Q: What is the starting design, and how does it sit?

A: It is a nanobody against UPF0234 protein A7sIIA15_00760 from Actinomycetota, possibly just one domain of it.

Target: MAADASFDVTSKIDRMELDNAINQAIREIDTRFDFKNTGSKIELEGEKVLIEADTEERAKAALDVVKDKMIKRGVSLKHLDAGAPQLSGKIYKIAAPLKEGISTENAKKIAKLVRDEGPKSVKTQIQGDELRVTSKSRDDLQATMAMIKDGGWDFAVQFTNFR

Starting nanobody: QVQLQESGGGLVQAGGSLRLSCAASGNISSNSFFGWYRQAPGKEREFVAGILDNTVLAYADSVKGRFTISRDNAKNTVYLQMNSLKPEDTAVYYCAVLIVLRGRRGDYEKYWGQGTQVTVSS

This is the structural model for those sequences.
């Protein structure tokens, strides 16, 4: 009995590429003259990016450097939930939690797109923080993947486990 | 409207390498799926590798670690780098693109290239 073709829709950070992006941002902050002697600092601490600087504007500029490196490394900015700069003593801090996983609400949005606009053969199943997409037709499945990728979501999506 | 032209096939000894190219003409969105397929004599056409935009999606198990798909959006060209070739890789290799059409029920068109022969001698 031949199994249907399938893939999973996920929202997971490529951790190696994120680490590379953060290290590149740290190196840039360490070498740029406009950050010298400003107390500017970028750290990746567990599931969040932490930024410190001497002014609100400089903290935002350091965050922009992080974002630029993430883009260059192919890490979606939709994984980054940057908060507003907060003054703590004499330094401004930004905490930017990293977001992963597809919520049930967001999985339902994807499932609705597939049901309403996708090929008839394609089915979806919510599995934890991922969405399994299956079809007996590989072409239908591949067209559906392109539809989902072009869906304009406010959360990051990736595709894995192609069968 | 969309035409695909494969090139780079040929005769190569086992263990050798070839690089296939698939040049697409026409107006193709970067969000179109490109795939490489192959068909050996007397066998059904099988999926080899796929790419959506610049993200590699999949490789057939039989080619993992040996073949690499890539895409140059500026040239509208998809490549298949084939290393460590084996006689069982002998086939006609086809490029395909799926273009999703606007409308309900996920309408799409699939375009195929003419194919390019790859022959791997022992």
């Amino acid at each position: 009995m031949a199994a249907d073709a399938s893939f999973d829709v996920t929202s997971k950070i490529d951790r190696m590429e994120l680490d590379n992006a953060i290290n590149q941002a740290i190196r840039e902050i360490d070498t740029r003259f406009d950050f010298k002697n400003t107390g500017s600092k970028i750290e990746l601490e567990g599931e969040k990016v932490l930024i410190e600087a001497d002014t609100e504007e400089r903290a935002k500029a350091a965050l922009d450097v992080v974002k630029d490196k993430m883009i260059k490394r192919g890490v979606s900015l939709k994984h980054l939930d940057a908060g507003a700069p907060q003054l703590s003593g004499k330094i401004y801090k930004i905490a930017a939690p990293l977001k992963e996983g597809i919520s049930t609400e967001n999985a339902k949005k994807i499932a609705k797109l597939v049901r309403d606009e996708g090929p008839k053969s394609v089915k979806t199943q919510i599995q934890g923080d991922e969405l399994r997409v299956t079809s007996k037709s590989r072409d239908d499945l591949q067209a559906t993947m392109a539809m989902i990728k072009d869906g304009g979501w406010d959360f990051a999506v990736q595709f894995t486990n192609f069968r | 409207q969309v035409q695909l032209q494969e090139s780079g096939g040929g005769l190569v000894q086992a263990g050798g390498s070839l690089r296939l190219s698939c040049a697409a003409s026409g107006n193709i969105s970067s969000n179109s799926f490109f795939g490489w397929y192959r068909q050996a004599p007397g066998k059904e056409r099988e999926f080899v590798a796929g790419i959506l935009d610049n993200t590699v999606l999949a490789y057939a198990d039989s080619v993992k670690g040996r073949f690499t798909i890539s895409r140059d959006n500026a040239k509208n060209t998809v490549y298949l780098q084939m290393n460590s070739l084996k006689p069982e890789d002998t086939a006609v290799y086809y490029c395909a693109v799926l273009i999703v059409l606007r409308g309900r029920r996920g309408d799409y068109e699939k375009y195929w290239g003419q194919g390019t022969q790859v022959t791997v001698s022992s």

All structures and outcomes here are computed predictions, not laboratory measurements. Numbering is sequential along each chain, without antibody conventions; residues discussed up to 110 are the binder's, and those from 115 onward the target's.

The binder rests mainly on the target helix spanning Arg138 to Lys149. Framework residues and CDR1 meet Arg138 and Gln142, while CDR2 covers Met145, Ala146, Lys149 and nearby Phe162. CDR3 lies against Asp139, Asp140 and Ala143 and reaches the backbone around Glu117.

Q: Does V100L bring about stronger predicted binding than the starting design?

A: No, it roughly matches the start, which remains the incumbent. In CDR3, Val100 touches target Ala143. The longer leucine also reaches Ala146 and Met147, and binder Asp53 gains a salt bridge to Lys149. These extra contacts yield no clear benefit.

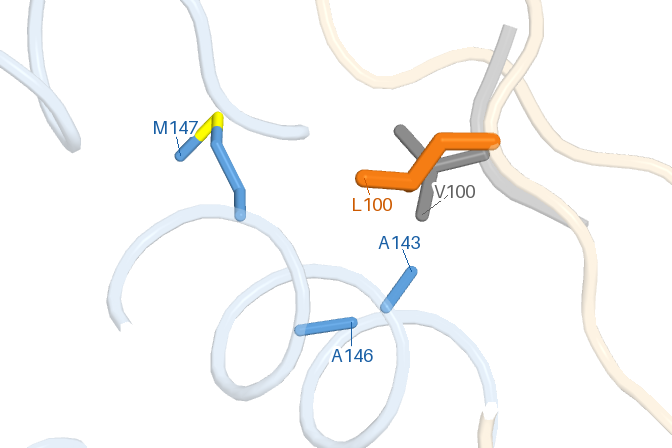
V100L beside target Ala143, Ala146 and Met147, with the old side chain gray, the new one orange and target residues blue. These views use one predicted model apiece and draw its polar contacts as dashes; the discussion ignores those that don't recur across predictions.

Q: Would swapping the incumbent for L98P improve the design?

A: No, a large setback is predicted. Leu98 in CDR3 rests against target Asp139 and Gln142, whereas the proline variant has no reliable placement. Proline's shorter reach and constrained backbone may disrupt the base of the loop.

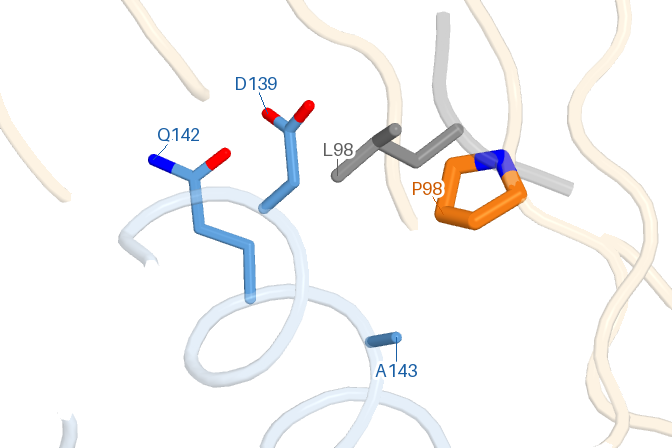
L98P with target Asp139, Gln142 and Ala143.

Q: Should V56T be considered a gain-of-binding variant?

A: Yes, it is predicted to gain binding and becomes the incumbent. Val56 in CDR2 has no persistent contact, but threonine, similar in size with a hydroxyl replacing a methyl, settles against target Phe159. Asp53 pairs with Lys149, while Leu57 leaves Met145 and Tyr108 loses its hydrogen bond to the Asp140 backbone. A more polar side chain may help CDR2 seat differently.

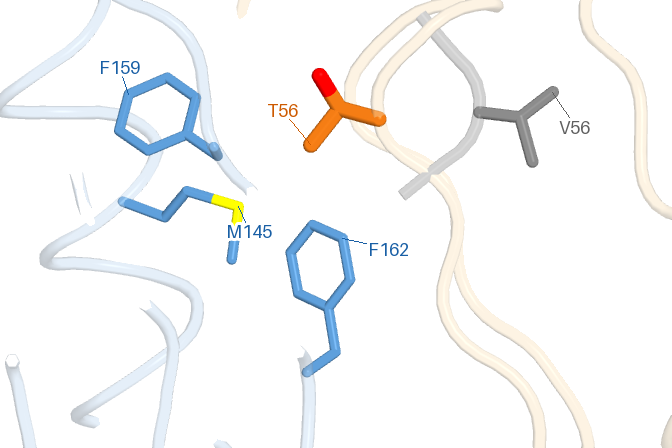
V56T with target Met145, Phe159 and Phe162.

Q: Does N54K/A58D/R105K/G106I strengthen binding?

A: Yes, stronger binding is predicted, and all four replacements carry forward. In CDR2, Asp58 keeps alanine's contact with target Phe162 and adds a salt bridge to Arg138. In CDR3, Ile106 retains glycine's backbone hydrogen bond to Glu117 while adding contact with Gly118, Pro119, Ala143 and Met147. Position 54 stays uninvolved, and 105 only grazes the target. Charge pairing and nonpolar burial are plausible contributors, though neither is isolated.

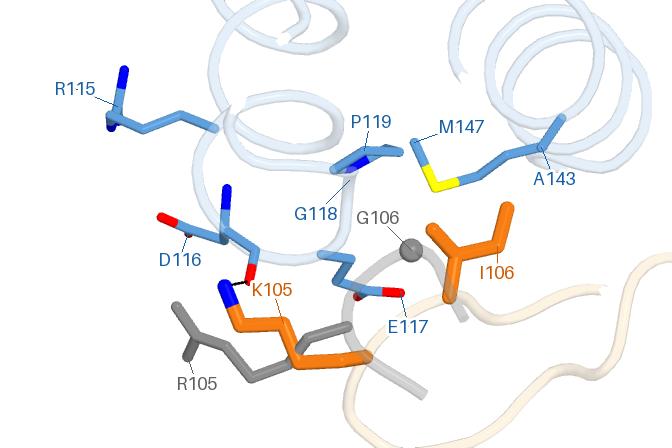
G106I and R105K with target Arg115 through Pro119, Ala143 and Met147.

Q: Would moving to R102Y/G103A/I106V be an improvement?

A: No, the prediction is a major setback, with no dependable binding arrangement. In the incumbent's CDR3, Arg102 forms a salt bridge with target Glu117, Gly103 brushes it, and Ile106 covers the neighboring patch. Losing the charge or glycine's flexibility could be responsible.

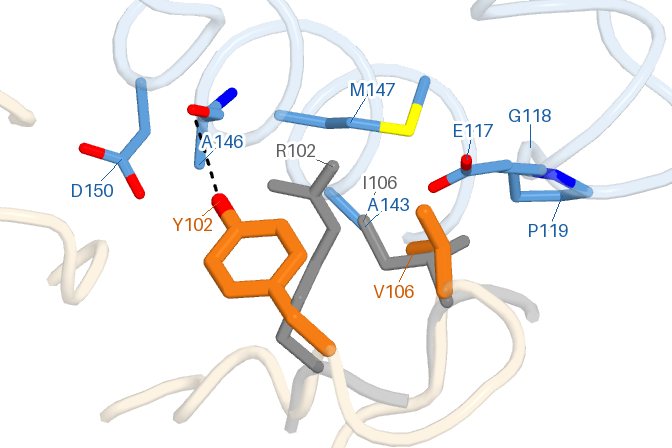
I106V and R102Y with target Glu117 through Pro119, Ala143, Ala146, Met147 and Asp150.

Q: Is F33D/L52I/D53V/L98V a gain-of-binding variant?

A: No, it is expected to lose binding heavily and cannot be placed confidently. Phe33 in CDR1, Leu52 in CDR2 and Leu98 in CDR3 all line the main target helix, and Asp53 pairs with its Lys149. Trading an aromatic ring for a charge, reshaping both leucines and removing that pairing probably disturbs too much at once.

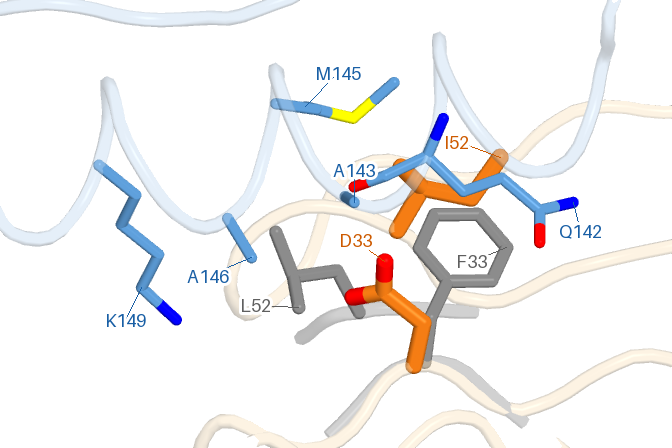
L52I and F33D, laid onto the earlier design's pose, with target Gln142, Ala143, Met145, Ala146 and Lys149.

Q: Does L57V/D58Y/L98I/K110G give stronger binding?

A: No, predicted binding weakens greatly. Tyr58 still touches target Phe162 but loses the Arg138 salt bridge, and Gly110 in CDR3 gives up lysine's bridge to Asp139. Ile98 keeps Asp139 while trading Ala143 for Gln142; position 57 remains marginal. The lost charge pairs are the likeliest explanation.

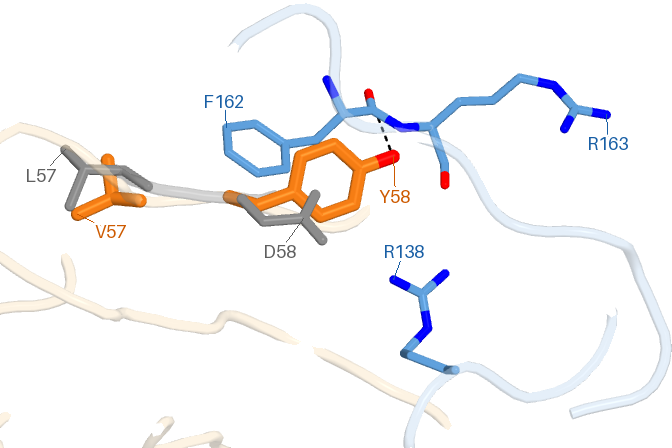
D58Y and L57V with target Arg138, Phe162 and Arg163.

Q: Would T56P/K105R/I106G improve on the incumbent?

A: No, it is a predicted setback. Pro56 loses threonine's contacts with target Phe159 and Phe162, and Gly106 keeps only the backbone bond to Glu117. Arg105 gains hydrogen bonds to the Arg115 and Asp116 backbone but approaches the similarly charged Lys120. Elsewhere, Leu57 replaces Phe33 against Met145, and the Asp53 salt bridge disappears. The new bonds apparently cannot offset the losses.

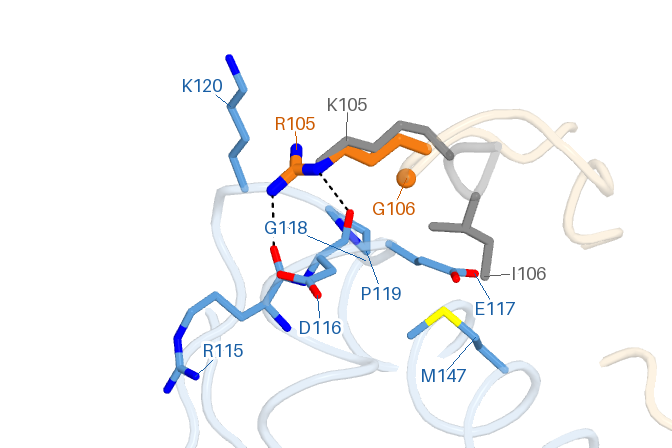
K105R and I106G with target Arg115 through Lys120 and Met147.

Q: Should I99V/I106V/D107K count as gaining binding?

A: Yes, a gain is predicted, making this the incumbent. The smaller Val106 lets go of target Ala143 but retains Gly118, Pro119, Met147 and the Glu117 backbone bond. Positions 99 and 107, also in CDR3, have no lasting contact before or after, so contacts do not explain the gain. Valine's acceptability here does suggest that the earlier R102Y/G103A/I106V result stems from its other replacements.

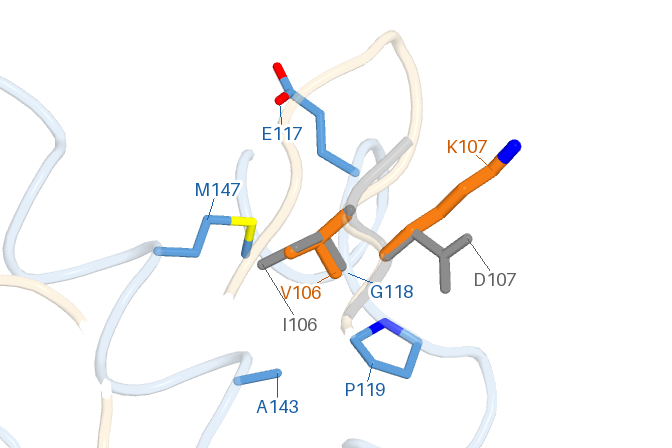
I106V and D107K with target Glu117 through Pro119, Ala143 and Met147.

Q: Does V100P/R104G/K105L bind more strongly than the incumbent?

A: No, much weaker binding is predicted, and its placement is uncertain. In the incumbent, Val100 touches target Ala143 and Ala146, Lys105 hydrogen-bonds to the Asp116 backbone, and Arg104 skims Asp116 and Glu117. Removing positive charges beside these acids could hurt, as could constraining CDR3 with proline.

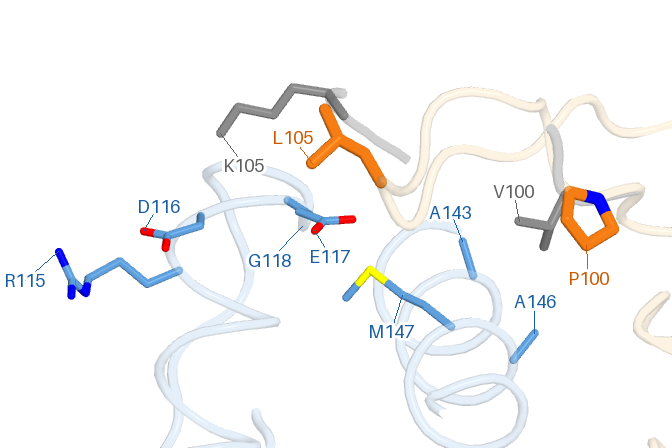
K105L and V100P, laid onto the earlier design's pose, with target Arg115 through Gly118, Ala143, Ala146 and Met147.

Q: Would adopting F33Y/D53T/L98M be a step forward?

A: No, it is modelled as a large step back. Tyr33 and Met98 keep their predecessors' partners, but neutral Thr53 touches target Lys149 without a salt bridge. Asn31 in CDR1 shifts from Ala146 to a hydrogen bond with Lys149, and Tyr108 loses its packing against Asp140. The missing charge pair may matter, along with subtler changes of fit.

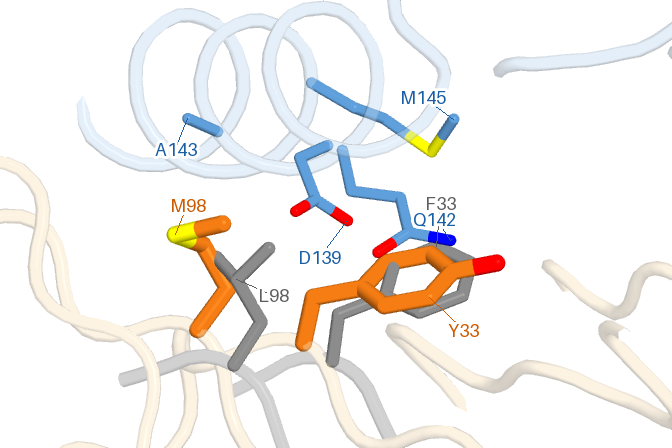
L98M and F33Y with target Asp139, Gln142, Ala143 and Met145.

Q: Does L57P/D58Y/K105P/V106A qualify as a gain-of-binding variant?

A: No, a large loss is expected. Tyr58 exchanges the salt bridge to target Arg138 for a hydrogen bond to Gln142. Pro105 loses the Asp116 bond, and Ala106, though still bonded to the Glu117 backbone, no longer covers Gly118, Pro119 or Met147. Position 57 stays peripheral, and Arg104 gains contact with Glu117. CDR2 and CDR3 both appear less well anchored.

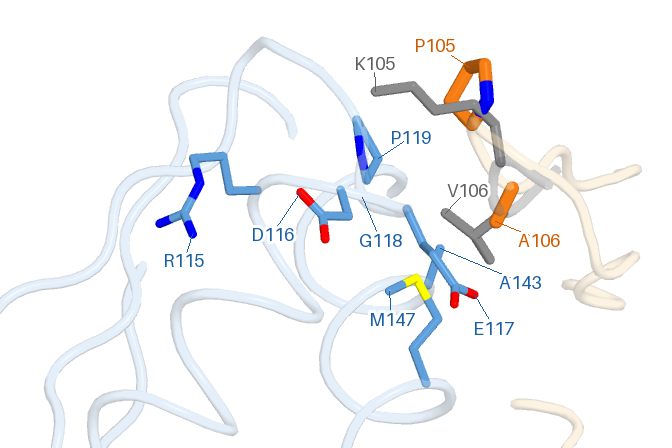
V106A and K105P with target Arg115 through Pro119, Ala143 and Met147.

Q: Does T56L/D58E/L98F tighten binding?

A: No, predicted binding falls sharply, with no trustworthy pose. Each replacement enlarges a contacting residue: Thr56 by target Phe159 and Phe162, Asp58 by Arg138, and Leu98 by Asp139 and Ala143. Glutamate preserves the charge, so crowding or altered geometry is a reasonable guess.

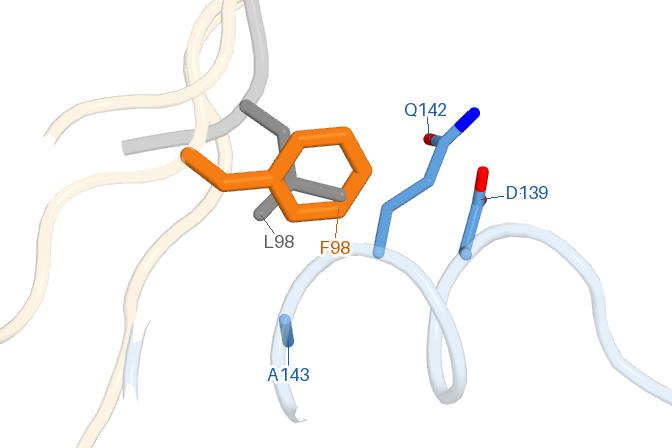
L98F with target Asp139, Gln142 and Ala143.

Q: Would switching to T56Y/D58G/V100R/G103L help?

A: No, a severe setback is predicted. Tyr56 reaches target Lys149 and Gln158 and keeps Phe159, but leaves Phe162. Gly58 cannot pair with Arg138, Arg100 moves from Ala143 and Ala146 to Met147, and Leu103 makes no stable contact. Arg102 also loses its bridge to Glu117. New contacts, including Asn31 with Asp150, seem poor compensation.

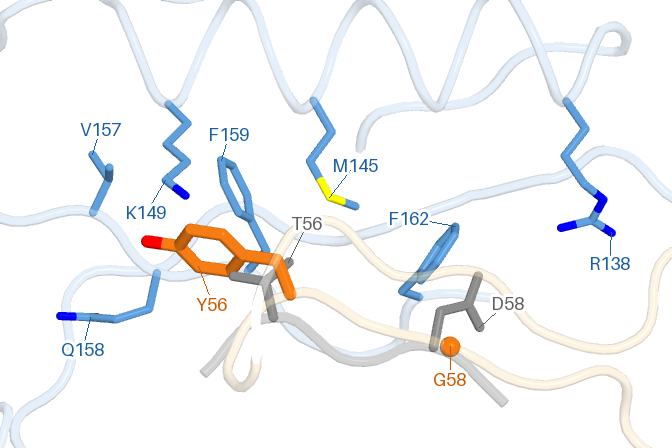
T56Y and D58G with target Arg138, Met145, Lys149, Val157 through Phe159 and Phe162.

Q: Should D58R be considered a gain-of-binding variant?

A: No, it loses much of its predicted binding. Arginine still touches target Phe162, but puts a positive charge beside Arg138 where aspartate made a salt bridge. Framework Phe47 also loses Arg138, while Arg102 gains a bond to the Asp150 backbone. This lone replacement shows that position 58 matters, probably through both lost attraction and added repulsion.

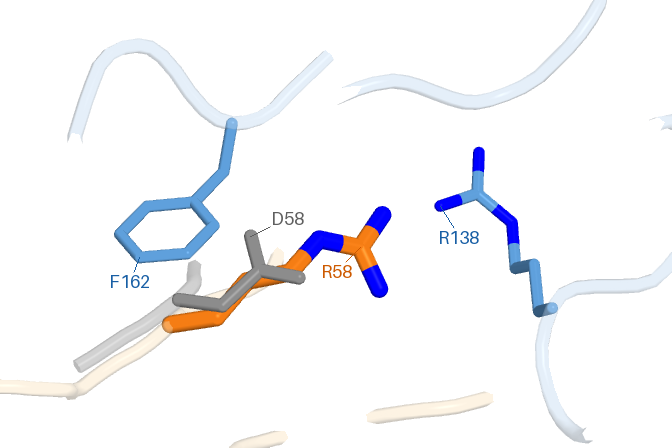
D58R with target Arg138 and Phe162.

Q: Which design is best overall?

A: The incumbent carrying N54K/V56T/A58D/I99V/R105K/G106V/D107K. It is predicted to bind far better than the start, with a confidently modelled interface.

Final nanobody: QVQLQESGGGLVQAGGSLRLSCAASGNISSNSFFGWYRQAPGKEREFVAGILDKTTLDYADSVKGRFTISRDNAKNTVYLQMNSLKPEDTAVYYCAVLVVLRGRKVKYEKYWGQGTQVTVSS

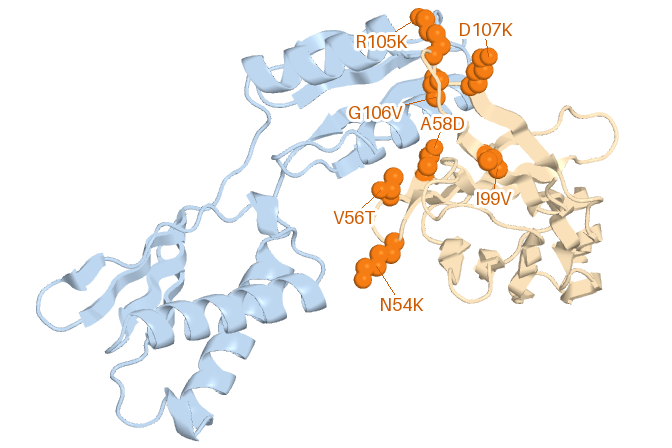
The whole final complex, with the target pale blue, the binder pale orange and side chains that differ from the start as orange spheres.

Q: What does this target want from a binder?

A: The predictions favor nonpolar cover for the main helix, from Phe33, Leu52, Leu98 and Val100, with Tyr108 hydrogen-bonding to target Asp140. Around this they favor complementary charges: Asp58 for Arg138, Asp53 for Lys149, Arg102 for Glu117 and Lys110 for Asp139. Small, polar Thr56 suits the Phe159 and Phe162 edge, and valine or isoleucine at 106 covers Pro119 and Met147 while its backbone bonds to Glu117.

They argue most directly against arginine at 58 and proline at 98, and show no benefit from leucine at 100. Less certainly, since the replacements come in groups, they discourage removing salt bridges, enlarging 56 or 98, shrinking 106 below valine and placing proline at other contact positions.